# Mutating a minibinder against a Chthoniobacter response regulator receiver protein

The target was a response regulator receiver protein from Chthoniobacter, possibly one domain of a larger protein. Its site combined a partly hydrophobic helical surface with a neighbouring loop and the start of another helix.

Target sequence: MPTTILSPRASTAARTFRILAVDDDPNSTLLTKIALERTGRFAVCEVNDPHAAAAAARLFGPDLVVMDVDMPRLDGRAAALLIQSIAGLEEVPVLFVTSLIPEGTAASRNAFGWHGPLEKPVSPKRLARAIDHILQHGVLDS

Starting binder, 72 residues: LARLARRIRRRAPDYPTAKRLFDRLLGEFRRARSPTKIGAIREWLEMLLEVLLDAQARRARNAATGVDDDPN

Predicted complex (target, then binder):
């Protein structure tokens, strides 16, 4: 419940949202951090080891997680479940990104607080809009 | 807004890091074949060009004024 939208026109001064970016490719998380922080509305914590994602989430307290699904050492869905098992993060929204849109996966009826997936490469503008929409409305647009 | 700009500047990438990312993405752009992929990479390149120009402007101001506000 970090987002309460009275008006999109008035909301940018209210707070900075905390985004956890989890992807084993450090270039991907760094690009995400650069793009989102340039908007002035986000603070981004990067995680490149998926096994460290839950510990990082506990310390960072994210408002939203951007999660790569296709990490070879740990499935992003498993990492998301671990994060959502942490007290205080049970409802943290998770936006998945993937190299391939899964057919017939749980994506169409998301597990609690799951959004997407968005197909890589996700442009910086599309990524920021998706995050804003989830934080403002609790759902991915479309 | 000025306070957020200082926070972002403190964490902004240095010029060599931004240049490395730009050059890597430029290689991917040249190899990309789908219009969706090309469009997404182009947006990243445009953003990184702005980052590089901002870093260069900071270096030019520092040289002109003697103030070191470049984190690298």
């Amino acid at each position: 419940m970090p987002t309460t939208i009275l008006s999109p026109r008035a909301s940018t001064a209210a707070r900075t949202f905390r985004i956890l970016a989890v992807d084993d490719d450090p270039n991907s998380t760094l690009l995400t951090k650069i793009a989102l922080e340039r908007t002035g509305r986000f603070a981004v914590c990067e995680v490149n080891d998926p096994h460290a994602a839950a510990a990082a989430a506990r310390l960072f307290g994210p408002d939203l997680v951007v999660m790569d699904v296709d990490m070879p050492r740990l499935d992003g869905r498993a990492a998301a479940l671990l994060i959502q098992s942490i007290a205080g993060l049970e409802e943290v929204p998770v936006l998945f990104v993937t190299s391939l849109i899964p057919e017939g996966t749980a994506a169409s009826r998301n597990a609690f607080g799951w959004h997407g997936p968005l197909e890589k490469p996700v442009s910086p503008k599309r990524l920021a809009r998706a995050i804003d929409h989830i934080l403002q409305h609790g759902v991915l647009d479309s | 807004l000025a306070r957020l700009a200082r926070r972002i500047r403190r964490r902004a990438p240095d010029y060599p890091t931004a240049k490395r990312l730009f050059d890597r993405l430029l290689g991917e752009f040249r190899r990309a074949r789908s219009p969706t992929k090309i469009g997404a990479i182009r947006e990243w390149l445009e953003m990184l060009l702005e980052v590089l120009l901002d870093a260069q402007a900071r270096r030019a101001r520092n040289a002109a004024t003697g103030v070191d506000d470049d984190p690298n």

On the target, the helical surface ran from N27 to R38, and the loop from E119 to S123 led into P124 and K125. All structures and mutation effects described here were predicted by computer, not measured.

## Step 1: L4E, R11G and V51F

In the binder's first helix, L4 had no steady target contact and R11 grazed target E37. V51, in the third helix, rested against target R38. Following L4E, R11G and V51F, the complex was predicted to be much less stable, and the mutations were dropped.

G11 brushed target K33, F51 lay against target I34, and binder D54 lost its salt bridge to target R38. The bulky ring or a glycine-weakened helix could have been responsible.

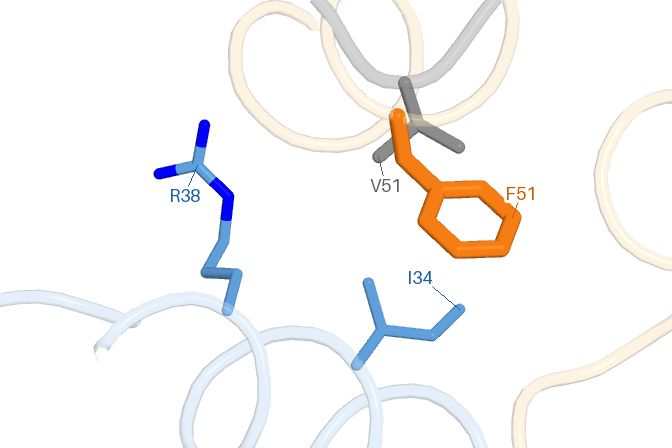
V51F near target I34 and R38, with the old side chain gray, the new one orange and target residues blue. Throughout, dashed lines are the polar contacts of just the one model drawn; the discussion ignores those that don't recur across predictions.

## Step 2: R11S, K37M and A40M

Besides R11, this step changed binder K37, which touched target P121, and binder A40, which touched target P121 and S123. The variant's affinity was estimated to be far lower than that of the starting design, which stayed in place.

Both methionines kept those partners, while S11 had no steady contact. Other contacts shifted: binder R24 gained a salt bridge to target D25, for example, while binder L48 left target L31. No single mutation could be blamed.

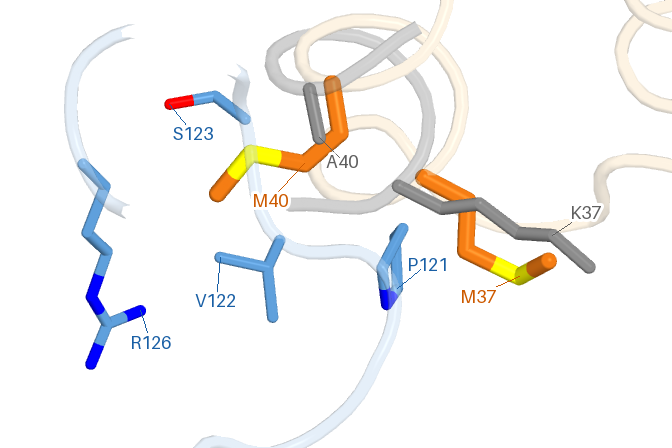
A40M and K37M with target P121, V122, S123 and R126.

## Step 3: E43R

Binder E43, in the third helix, hydrogen-bonded to target S123 and lay against S123, P124 and K125. In this binder, E43R was predicted to reduce binding sharply, and it was discarded.

The variant could not be placed reliably on the target. Glutamate probably suited this spot because it could accept a hydrogen bond from serine and complement the nearby lysine, whereas arginine brought bulk and positive charge.

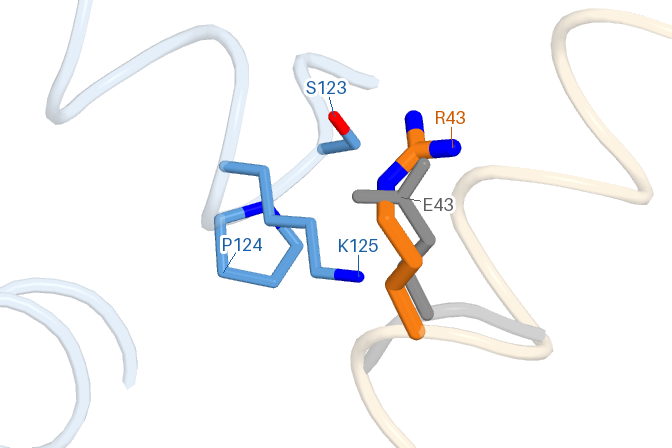
E43R laid onto the earlier design's pose, with target S123, P124 and K125.

## Step 4: A40I

The small binder residue A40 faced P121 and S123 in the target's loop. Following A40I, the modelled complex was about equally stable, so alanine stayed.

Isoleucine also reached target V122, while binder E43 lost touch with target K125. There seemed to be room for a larger side chain, but little reward for filling it.

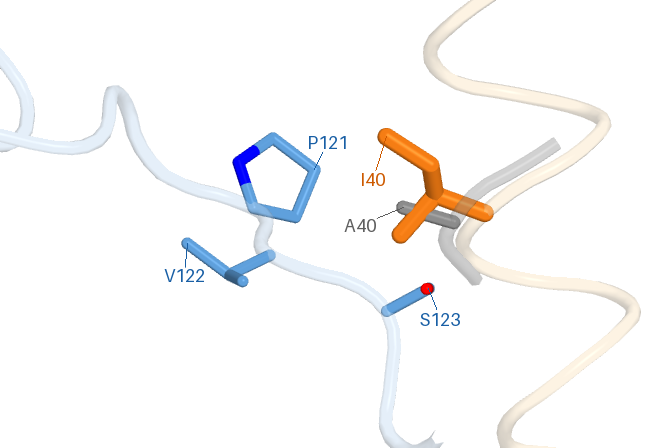
A40I with target P121, V122 and S123.

## Step 5: L21I

L21, in the binder's second helix, nestled against target N27, L30 and L31. The L21I variant's affinity was estimated to be far below that of the best design so far, and leucine was retained.

Isoleucine touched the same residues, so the contacts did not explain the loss. Branching nearer the backbone may have suited the local shape or the helix less well.

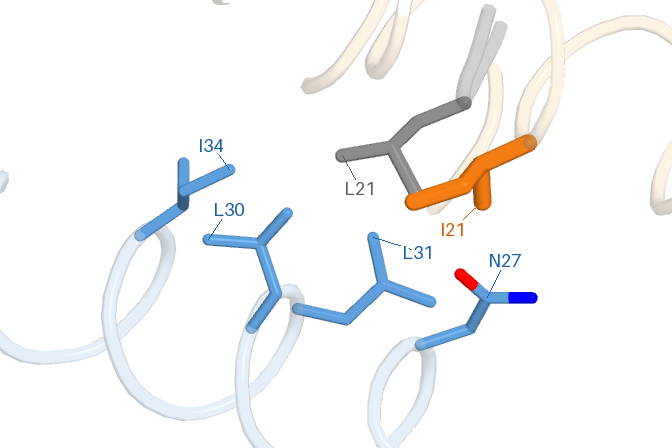
L21I with target N27, L30, L31 and I34.

## Step 6: R24H

Binder R24, also in the second helix, leaned on target N27. R24H boosted predicted binding, and the variant became the best design so far.

Histidine still met target N27. Elsewhere, binder K37 gained a salt bridge to target E119 and binder I41 reached target P121, while binder P13 and L48 lost their contacts. The compact ring may have let the binder settle closer to the target's loop.

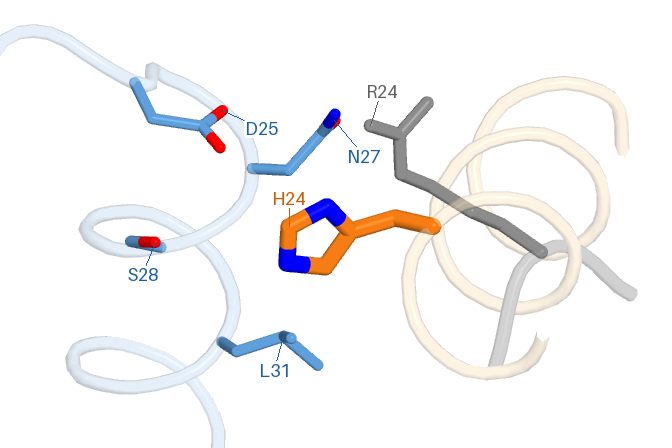
R24H with target D25, N27, S28 and L31.

## Step 7: M47I

Binder M47 stretched from the third helix across target I34, A35 and R38. Following M47I, the complex was computed to be much less stable than with R24H alone, so methionine stayed.

Isoleucine touched target P124 instead, and the salt bridge to target E119 disappeared. A shorter, branched side chain apparently could not reproduce methionine's flexible reach.

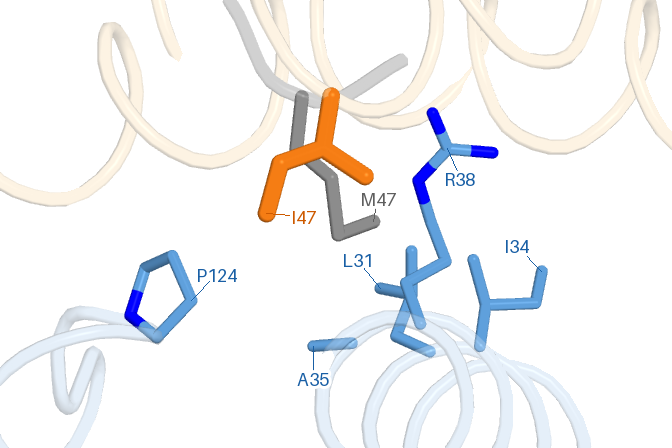
M47I with target L31, I34, A35, R38 and P124.

## Step 8: L21N, K37N and W44F

Binder L21 touched target N27, L30 and L31, and binder K37 met target E119 and P121. Binder W44 contacted target L31, A35, S123 and P124 and hydrogen-bonded to the backbone of V122. The triple variant's estimated affinity fell far below that of the best design so far, and it was set aside.

N21 kept only target L31, and N37 only target P121. F44 still sat between helix and loop but lacked tryptophan's hydrogen-bonding NH. Any of these losses could have mattered.

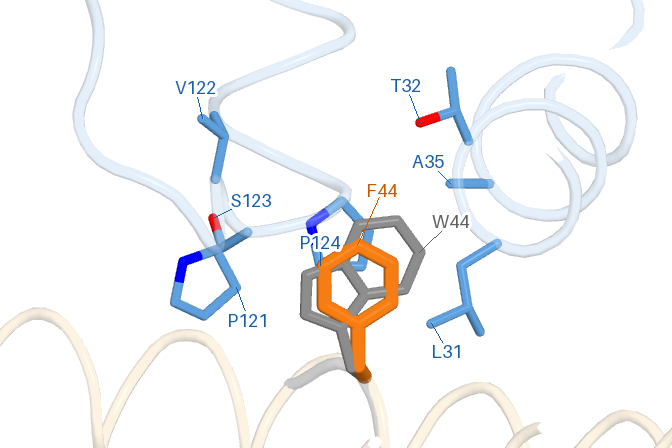
W44F with target L31, T32, A35 and P121 through P124.

## Step 9: R11H, H24R and W44Q

Binder R11 now had no steady partner, binder H24 touched target N27, and binder W44 spanned the target's helix and loop. Together, R11H, H24R and W44Q were predicted to reduce binding greatly, and none was kept.

The binder adopted a different pose, with hydrogen bonds from R24 to target N27 and from Q44 to target D25. Losing the large ring plausibly removed an anchor, although this step also undid the earlier favourable mutation.

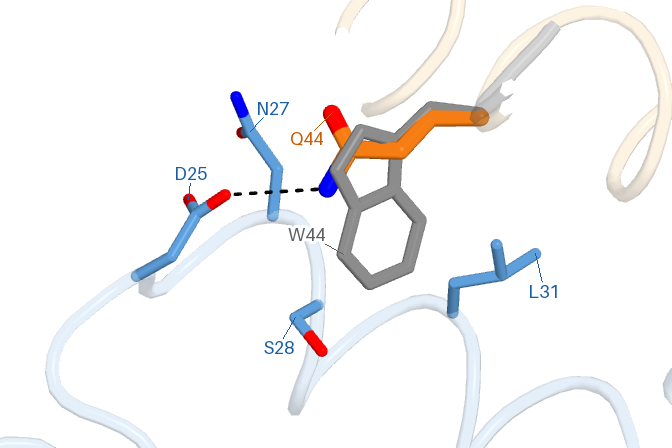
W44Q with target D25, N27, S28 and L31, with the old binder laid onto the new pose.

## Step 10: D54R

Binder D54, further along the third helix, formed a salt bridge with target R38. Following D54R, the predicted stability of the complex was about the same, and aspartate stayed.

R54 found no steady partner, and binder V51 also left target R38. The salt bridge seemed dispensable, perhaps because water competes well with exposed charge pairs.

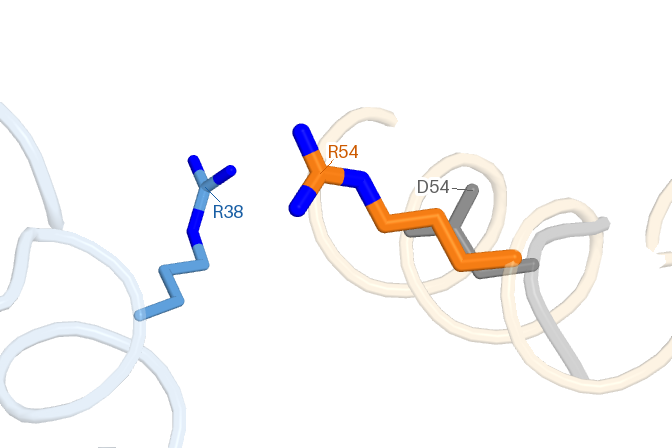
D54R with target R38.

## Step 11: L25Y

L25, in the binder's second helix, sat against target L31. The L25Y variant's affinity was estimated to be much lower than that of the best design so far, so it was dropped.

Tyrosine still touched target L31, but binder H24 lost contact with target N27. The larger, more polar ring may have disturbed a close fit.

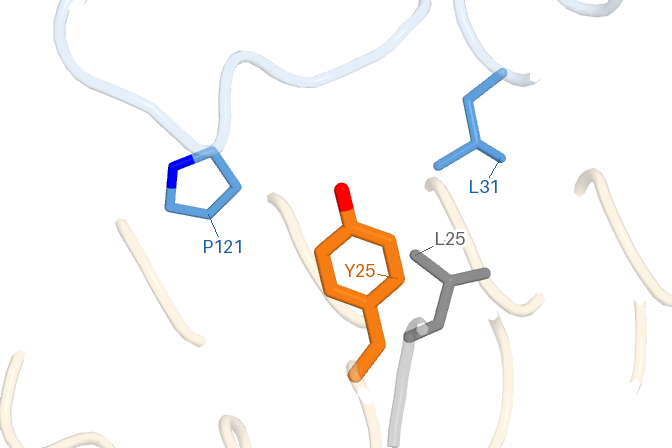
L25Y with target L31 and P121.

## Step 12: P13A, E50D and D54E

Binder P13 no longer had a steady target contact, while binder E50 and D54 both formed salt bridges with target R38. In combination, P13A, E50D and D54E were predicted to boost binding, and they joined R24H in the best design so far.

A13 made no steady contact, D50 only grazed target R38, and E54 kept the salt bridge. Alanine at 13 and glutamate at 54 might have favoured helical structure, but their effects were not separated.

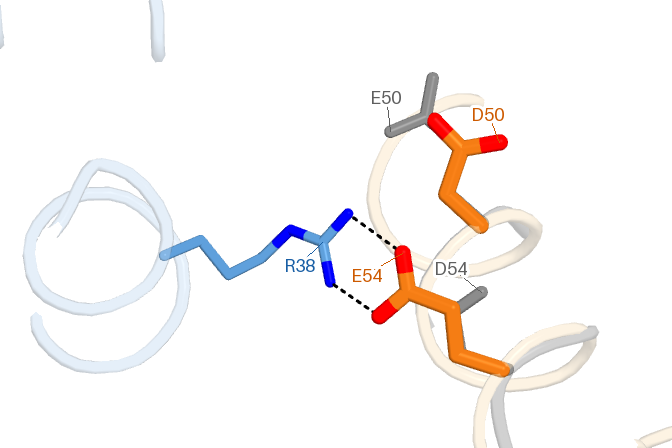
D54E and E50D with target R38.

## Step 13: R20H, M47G and V51E

Binder R20 hydrogen-bonded to target N27, binder M47 covered target I34, A35 and R38, and binder V51 touched target R38. Following R20H, M47G and V51E, the complex was expected to be far less stable, and the mutations were discarded.

No dependable binding arrangement emerged. Glycine removed a hydrophobic side chain and could have loosened the helix, though the other mutations may also have contributed.

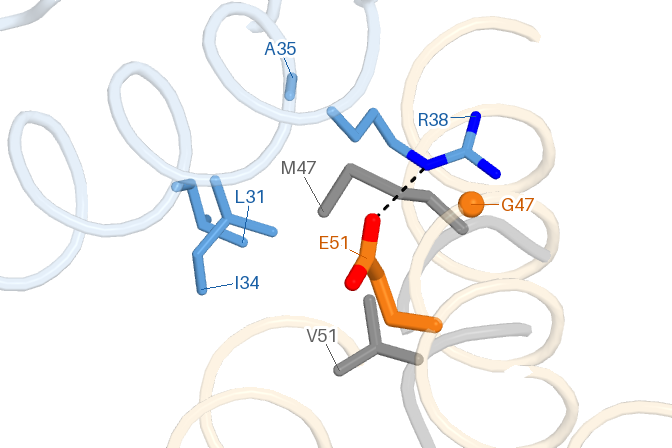
M47G and V51E with target L31, I34, A35 and R38.

## Step 14: D50E

Binder D50 scarcely reached target R38, and D50E restored the original residue. The variant's affinity was estimated to be close to that of the best design so far, so D50 remained.

The longer glutamate recovered the salt bridge without evident benefit. This suggested that the gain in step 12 came from P13A, D54E or both.

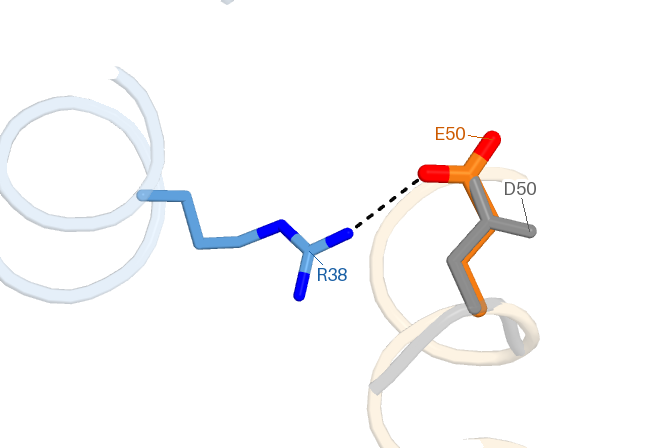
D50E with target R38.

## Step 15: L21K

Binder L21 still lay against target N27, L30 and L31. In this binder, L21K greatly reduced predicted binding and was not carried forward.

The variant's position on the target was uncertain. Burying a charge against leucines was probably costly, and the earlier isoleucine result suggested that shape mattered here as well.

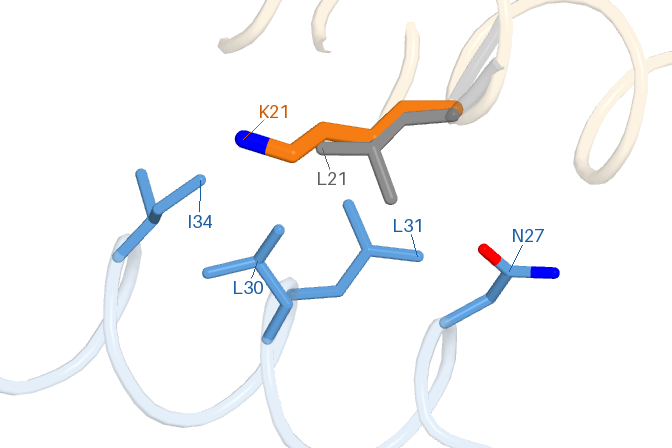
L21K laid onto the earlier design's pose, with target N27, L30, L31 and I34.

## Step 16: A40R

Binder A40 rested on target P121 and S123. Following A40R, the complex was predicted to be about as stable as before, and alanine was kept.

Arginine preserved those contacts and added hydrogen bonds to the backbone of target E119 and P121. The cost of immobilising and dehydrating a long side chain may have offset them.

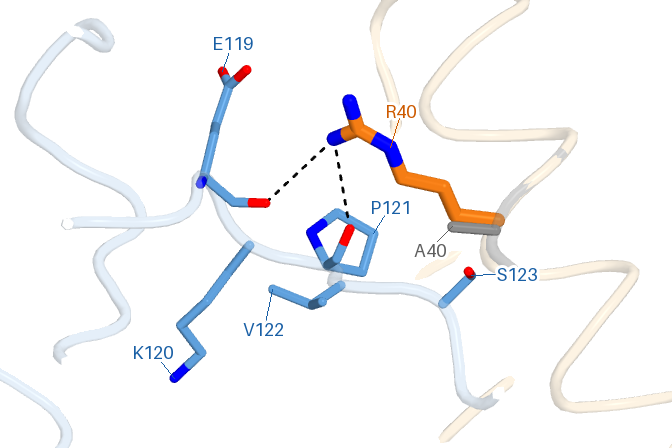
A40R with target E119, K120, P121, V122 and S123.

## The final design and what the target wanted

The best design overall came from step 12. It carried P13A, R24H, E50D and D54E and was predicted to bind better than the start, with a confidently modelled interface.

Final sequence: LARLARRIRRRAADYPTAKRLFDHLLGEFRRARSPTKIGAIREWLEMLLDVLLEAQARRARNAATGVDDDPN

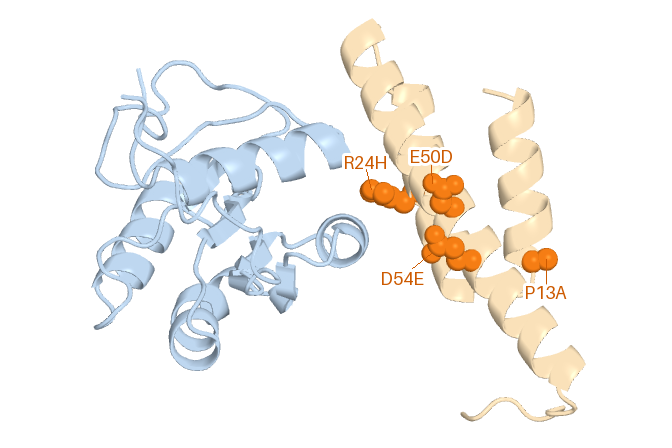
The final complex, with the target pale blue, the binder pale orange and side chains that differ from the start as orange spheres.

In the binder's second helix, the predictions favoured leucines at 21 and 25 against the hydrophobic patch around target L31. Beside target N27, they preferred histidine to arginine at binder position 24. In the third helix, they favoured E43 facing target S123 and flexible M47 across target I34, A35 and R38. Binder W44 linked the target's helix and loop and appeared worth keeping, although it was never mutated alone.

Binder position 40 accepted isoleucine or arginine, and the salt bridges from 50 and 54 to target R38 each seemed individually dispensable. The predictions argued against isoleucine at binder positions 21 or 47, positive charge at 21 or 43, and a bulky tyrosine at 25.